The target is Outer Membrane Protein from Acetobacter.

Target sequence: MADDVTTVSTNTSWTNYNGGGTQSTDTPPDNATAGLGTGPTLNVTNGALLKIAGYLNLNAATINITDGATVSVVPGFLGAGGDITNAAGGTINIDGGTLTVSNQFNGNQAVYNITNGTLSVGNDFNGNQAVYNIYKGGVLGPVRS

Starting minibinder sequence: GRRLSFEELKKMSPEEIEELFKQGNTAILTRDEAIELSRRLVETLDPRVVLEVIQKAPDKYEFAVRLVKQ

All structures and outcomes here are predictions, and none rests on a binding measurement.

The first round put glutamate in place of the binder's Leu51, a strand residue that packed against the target's Ile134 and hydrogen-bonded to it backbone to backbone. The variant scored below its parent, the best design so far, and was dropped. It could not be placed reliably on the target, plausibly because a charged side chain is a poor partner for isoleucine.

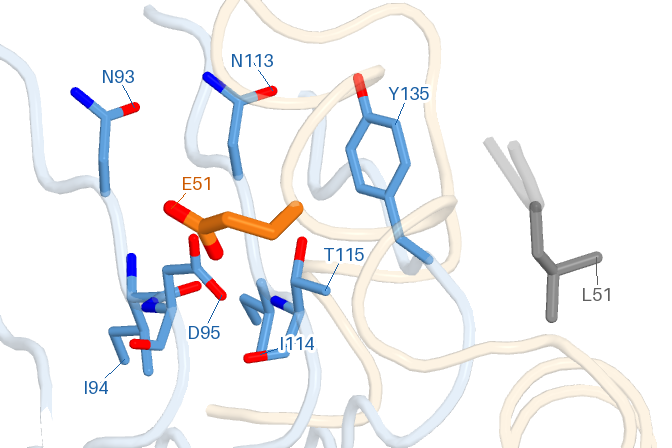
Glutamate for Leu51, overlaid on the parent's pose near target Asn93, Ile94, Ile114 and Tyr135, with the old side chain gray, the new one orange and target residues blue. These views use one predicted model apiece and draw its polar contacts as dashes; the text follows the consensus of the predictions, so the two can differ.

The next round stayed on that binder strand, with aspartate in place of Glu52 and glutamate in place of Val53. Glu52 had rested on the target's Val131, and Val53 had paired its backbone with the target's Tyr132. Together the swaps were predicted to be damaging. No dependable complex emerged. Both new residues favor strands less than those they replaced, so either could have weakened the pairing.

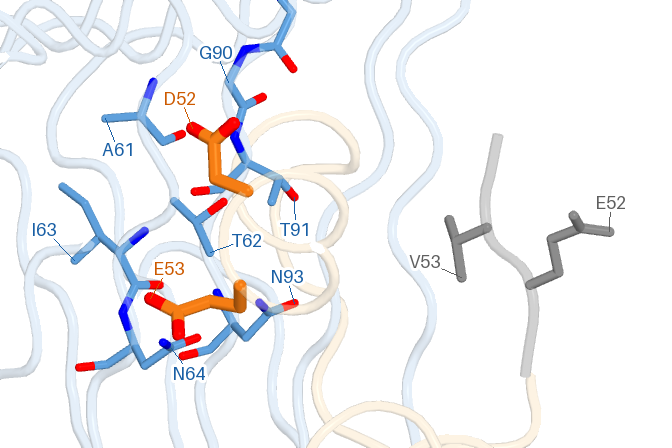
Aspartate for Glu52 and glutamate for Val53, overlaid on the parent's pose near target Thr62, Ile63, Asn64 and Thr91.

Proline in place of the binder's Arg31 came with alanine in place of Val49. The helical arginine had packed against the target's Pro142, while the strand valine only grazed Ile134 and Tyr135. The pair ranked worse, and its binding mode was uncertain. Proline can disturb a helix, though the alanine may also have contributed.

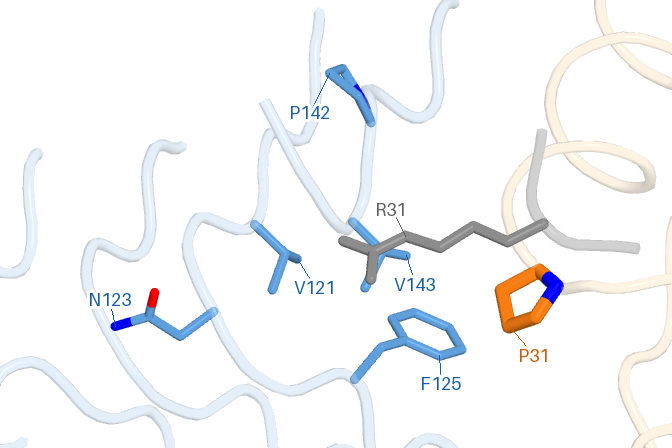
Proline for Arg31, with target Asn123, Phe125 and Pro142.

Another round tried threonine in place of the binder's Val50, which lay against the target's Asn133 and Tyr135, and leucine in place of Gln55. That glutamine hydrogen-bonded to the target's Tyr132 and the backbone of Phe125 and Gly127, while its own backbone paired with Gln129 and Ala130. Computed binding went down, with no convincing pose. Leucine cannot make glutamine's side-chain hydrogen bonds, a likely cost, but the threonine was not tested separately.

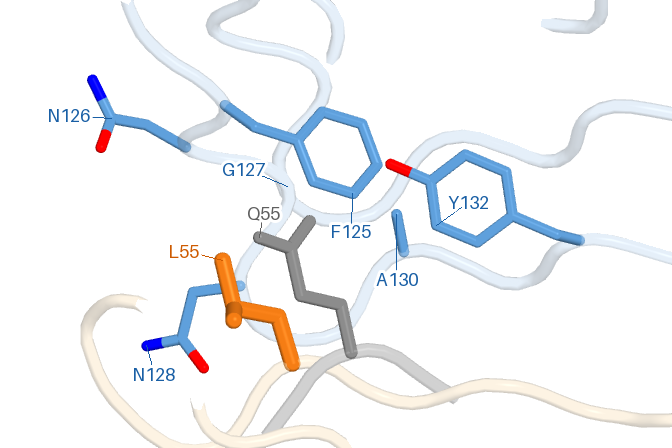
Leucine for Gln55, with target Phe125, Gly127, Ala130 and Tyr132.

Tyrosine in place of the binder's Glu52, the neighbor of the target's Val131, was tried alone. The swap was expected to hurt, and it left the docking unresolved. Tyrosine normally suits strands, and the contacts do not explain the loss.

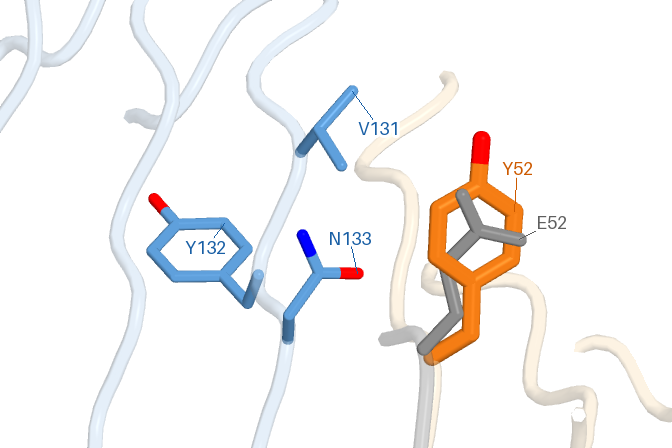
Tyrosine for Glu52, with target Val131, Tyr132 and Asn133.

The binder then received glutamine in place of Arg31 and tryptophan in place of Tyr61. The arginine had leaned on the target's Pro142, and the tyrosine, on another strand, had just reached the target's Phe125. This design scored above the parent and replaced it.

Trp61 packed against both Phe125 and Tyr132, while Gln31 lightly touched the target's Asn123, Asp124 and Phe125. Elsewhere, the binder's Ile54 gained packing on the target's Val131, and Gln55 lost its hydrogen bond to Tyr132. The larger ring probably covered the aromatic patch more fully, although the credit belongs to the two swaps jointly.

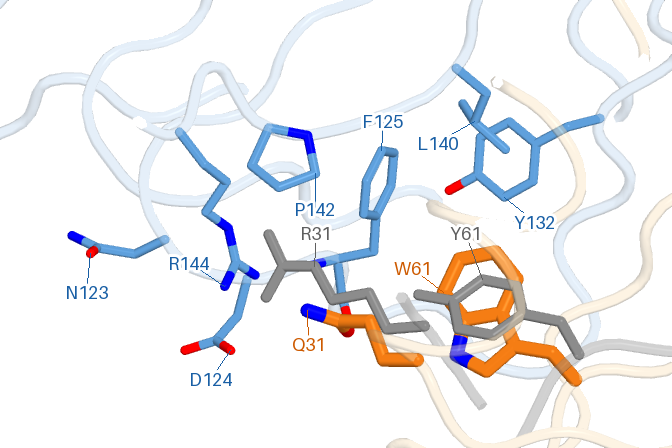
Glutamine for Arg31 and tryptophan for Tyr61, with target Asn123, Asp124, Phe125 and Tyr132.

Glutamate in place of Leu45 altered a binder loop residue that packed on the target's Tyr135. Computed binding fell sharply, and the variant found no trustworthy position on the target. A carboxylate presumably could not replace leucine's nonpolar contact with the ring.

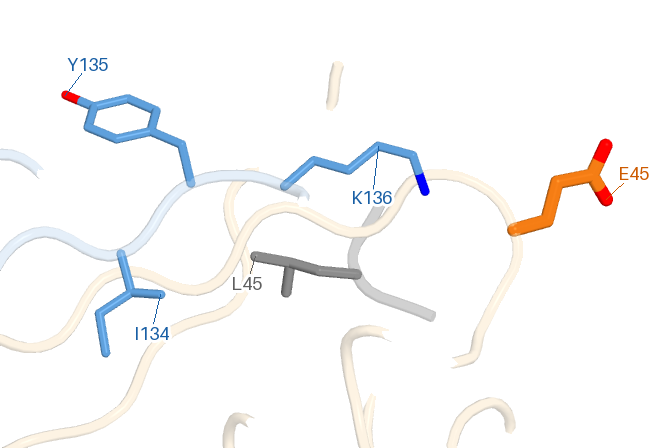
Glutamate for Leu45, overlaid on the parent's pose with target Ile134, Tyr135 and Lys136.

Tryptophan in place of Leu45 was then combined with tyrosine in place of Gln55. In the parent, the leucine met the target's Tyr135, and the glutamine bonded to the backbone around the target's Phe125 to Ala130. The combination ranked far worse and gave no reliable complex. Either ring may have been too bulky, and tyrosine would be unlikely to reproduce glutamine's hydrogen-bond geometry.

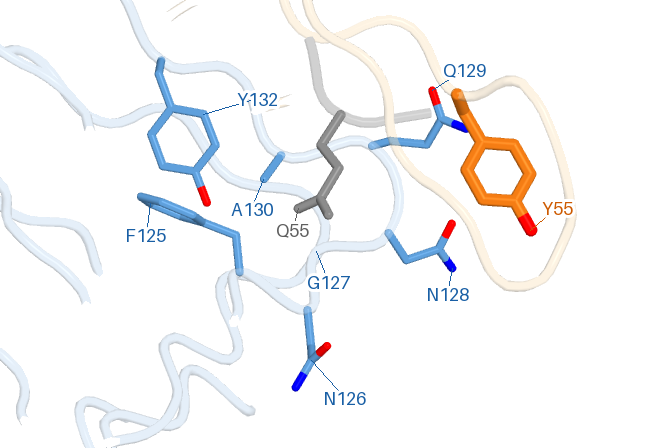
Tyrosine for Gln55, overlaid on the parent's pose with target Phe125, Gly127, Gln129 and Ala130.

The following round put alanine in place of the binder's Gln31, which brushed the target's Asn123 to Phe125, and proline in place of Trp61, which covered Phe125 and Tyr132. These swaps were predicted to be severely damaging. No pose could be trusted. Proline removes both the aromatic surface and a backbone NH from the strand, making it the likelier, though unproven, cause.

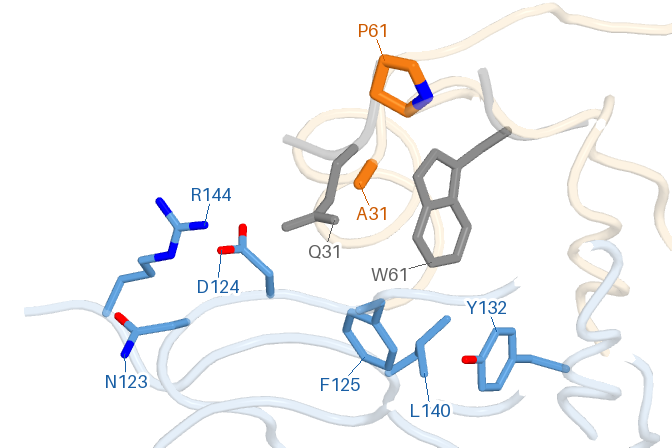
Alanine for Gln31 and proline for Trp61, overlaid on the parent's pose with target Asp124, Phe125 and Tyr132.

Glutamate in place of Arg39 reversed the charge of a binder helix residue that hydrogen-bonded to the backbone of the target's Pro142. The swap was predicted to be tolerated, ranking about level, and the parent was retained. Glu39 only skimmed the target's Val139 and Pro142, and the binder's Val50 lost its packing on Ile134. Apparently the arginine's hydrogen bond was dispensable.

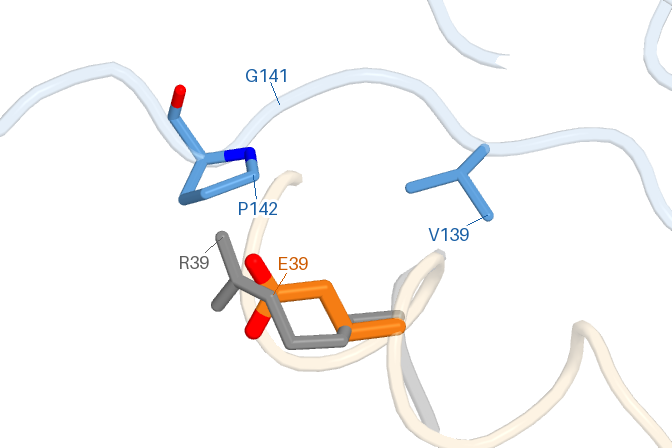
Glutamate for Arg39, with target Val139, Gly141 and Pro142.

Next came histidine in place of the binder's Val42 and isoleucine in place of Trp61. The valine had sat on the helix against the target's Gly137, Gly138 and Val139, and the tryptophan against Phe125 and Tyr132. The variant scored far below the parent, without a credible docked structure. Histidine may have crowded the glycines, isoleucine may have left the aromatic patch uncovered, or both.

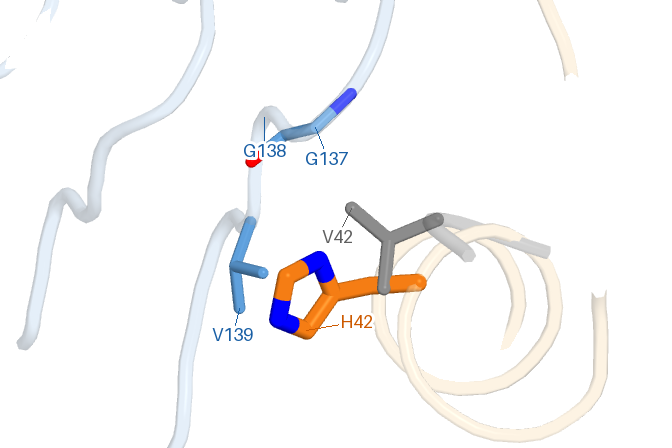
Histidine for Val42, with target Gly137, Gly138 and Val139.

Alanine in place of that same Val42 was paired with isoleucine in place of Val68, a binder loop residue resting on the target's Tyr135. Computed binding went up greatly, and this design became the parent.

Ala42 packed against the target's Gly137 and made a backbone hydrogen bond to it, while Ile68 kept the contact with Tyr135. A small, helix-favoring residue may let the binder settle close to the glycines, and isoleucine offers the tyrosine more nonpolar surface. Neither swap was tested alone.

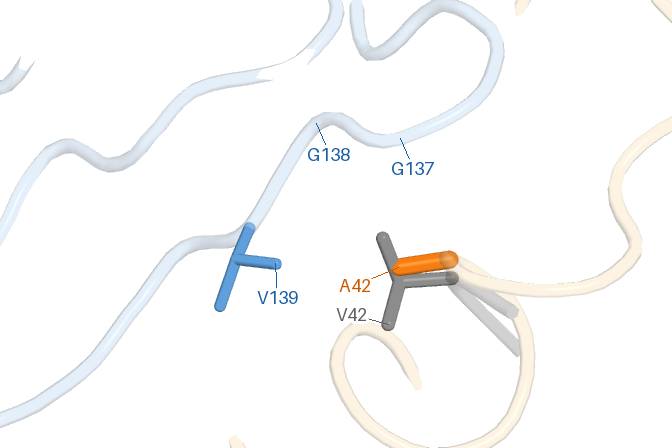
Alanine for Val42, with target Gly137, Gly138 and Val139.

Alanine in place of Asp32 changed a binder helix residue that formed a salt bridge with the target's Arg144. The swap was predicted to be advantageous and was carried forward. Ala32 made no lasting contact with the target, so the contacts do not account for the gain. Perhaps alanine stabilized the helix by more than the salt bridge had been worth.

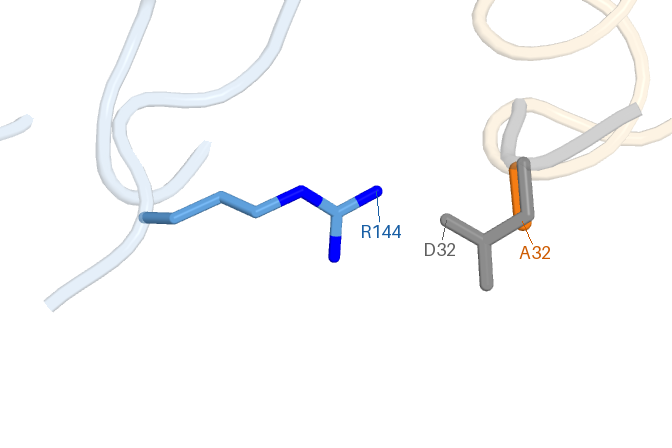
Alanine for Asp32, with target Arg144.

Valine in place of the binder's Leu51 revisited the residue that both packed on and backbone-paired with the target's Ile134. It ranked far worse than the parent. The backbone hydrogen bond survived but the packing disappeared, as did the contact between the binder's Ile35 and the target's Phe125. Taken with the earlier glutamate, this suggests that position 51 needs leucine's reach as well as its nonpolar character.

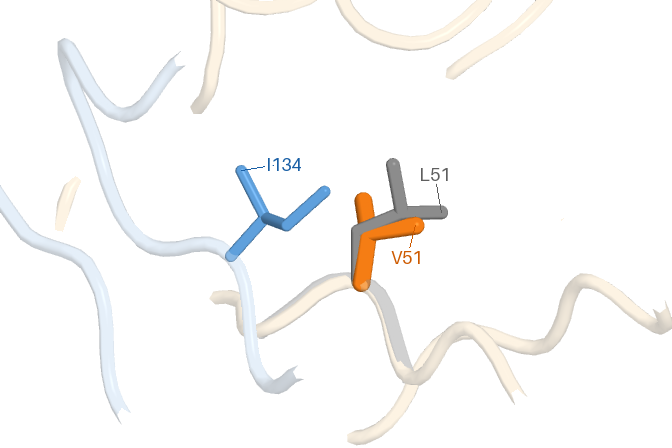
Valine for Leu51, with target Ile134.

Two binder loop positions changed next, with glutamate in place of Arg3 and lysine in place of Pro58. Neither old residue touched the target consistently. The pair was expected to hurt. Lys58 packed against the target's Asp124 and formed a salt bridge with it, but Glu3 made no stable contact and the binder's Ile35 came away from Phe125. The new charge pair may not have repaid the loss of proline's rigidity.

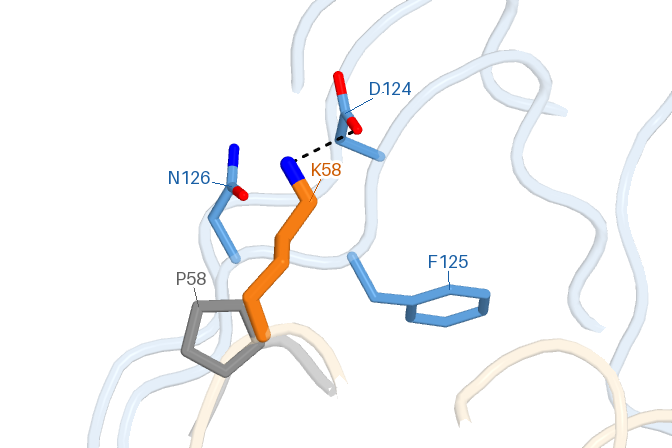
Lysine for Pro58, with target Asp124, Phe125 and Asn126.

Lysine in place of Pro58 was also tried with asparagine in place of Asp59, another binder loop residue lacking a persistent target contact. Computed binding dropped steeply, and the complex was poorly defined. With no direct contacts to lose, a change in the loop's shape is a possible explanation.

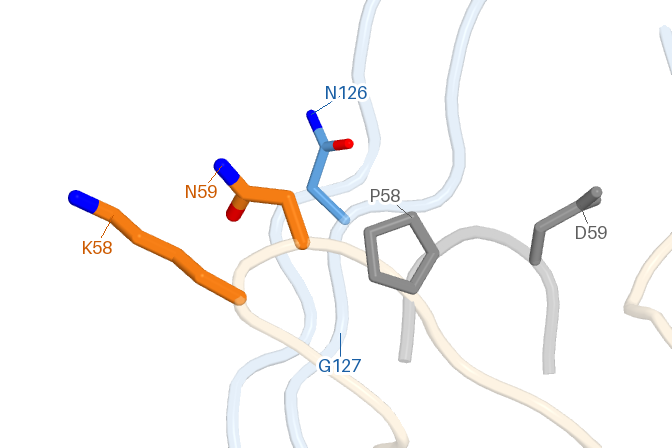
Lysine for Pro58 and asparagine for Asp59, overlaid on the parent's pose with target Asn126 and Gly127.

A further round joined lysine in place of Pro58 to arginine in place of Lys22, on a binder helix. Neither original residue held on to the target. The result scored far below the parent and had no well-supported pose. All three variants carrying Lys58 had lost ground despite different companion swaps, which points to a structural role for the proline without isolating it.

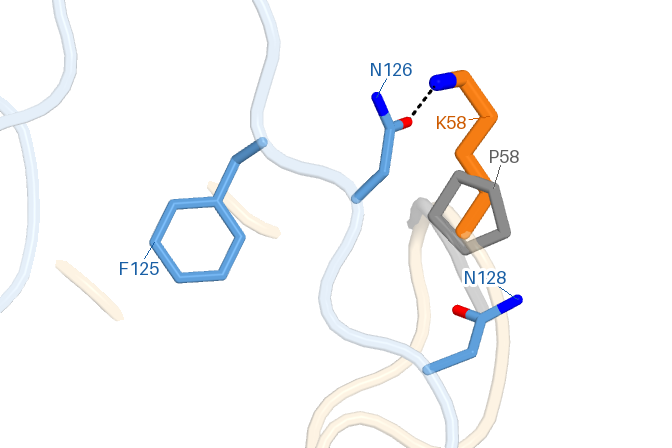
Lysine for Pro58, with target Phe125, Asn126 and Asn128.

Valine in place of the binder's Leu45 was tested with arginine in place of Glu52. In this parent, the leucine packed on the target's Tyr135 and Lys136, and the glutamate made only glancing contact with Tyr132 and Asn133. The swaps were predicted to be very damaging.

Val45 scarcely reached Lys136, and Arg52 merely brushed the target's Val131 to Asn133. The binder's Glu43 and Pro47 also lost their contacts with Lys136. The shorter valine may have loosened the whole loop, though the arginine could share the blame.

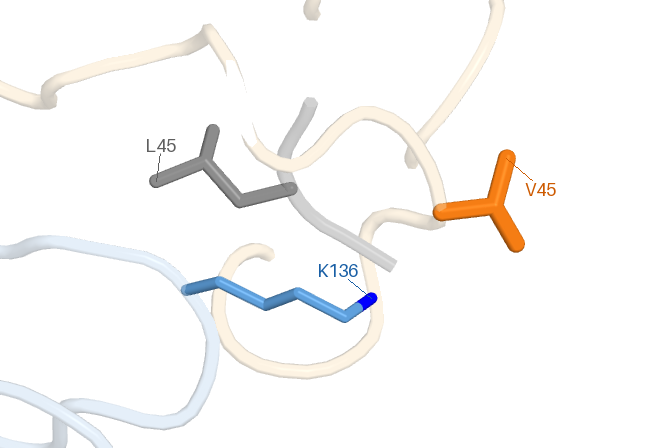
Valine for Leu45, with the parent overlaid on the new pose beside target Lys136.

Asparagine in place of the binder's Ala42 came with arginine in place of Lys56. Through their backbones, the alanine had bonded to the target's Gly137 and the lysine, on the pairing strand, to Gln129. The design ranked worse and was set aside. Both bonds persisted, Asn42 added packing on the target's Val139, and Arg56 added a hydrogen bond to Gln129. The extra contacts do not explain the decline, but asparagine's weaker helix preference might.

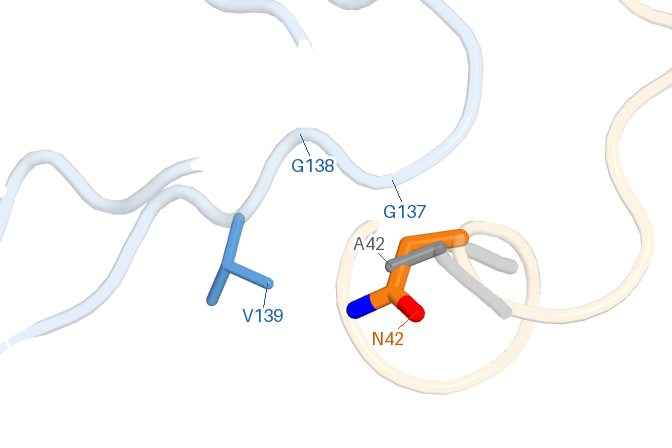
Asparagine for Ala42, with target Gly137, Gly138 and Val139.

The best design overall carried Gln31, Ala32, Ala42, Trp61 and Ile68. It ranked far better than the starting minibinder, and its interface was predicted with confidence.

Its sequence: GRRLSFEELKKMSPEEIEELFKQGNTAILTQAEAIELSRRLAETLDPRVVLEVIQKAPDKWEFAVRLIKQ

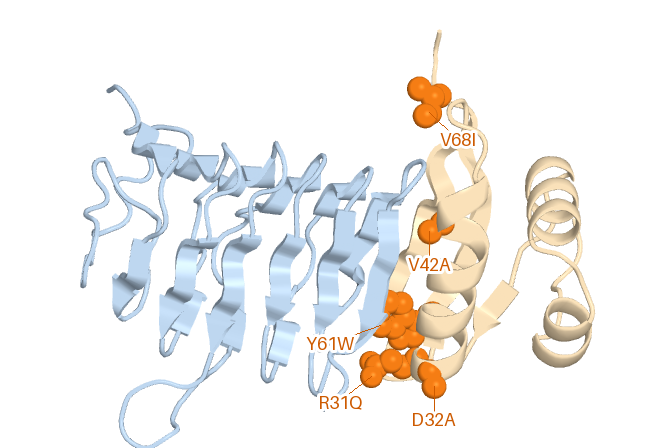
The final complex, with the target pale blue, the binder pale orange and the side chains that differ from the start as orange spheres.

For this target, the predictions favor a binder strand that pairs with the stretch from Gln129 to Ile134. On that strand they favor leucine at binder position 51 against Ile134, nonpolar residues at 50, 53 and 54, and glutamine at 55 to hydrogen-bond with the backbone of the target's Phe125 and Gly127. Around it, they favor a large aromatic at 61 over the target's Phe125 and Tyr132, and leucine at 45 and isoleucine at 68 against Tyr135. On the binder helix, the preferred set was glutamine at 31 and isoleucine at 35 against Phe125, alanine at 32, and a small residue at 42 beside the target's Gly137. Several of these preferences rest on paired swaps.

The predictions argue against charge or a shorter side chain at binder positions 45 and 51, proline at 31 or 61, and replacing Glu52, Gln55 or Pro58 with the residues tried. Salt bridges were a poor guide, since the design that gave one up scored above its parent and the design that gained one scored below.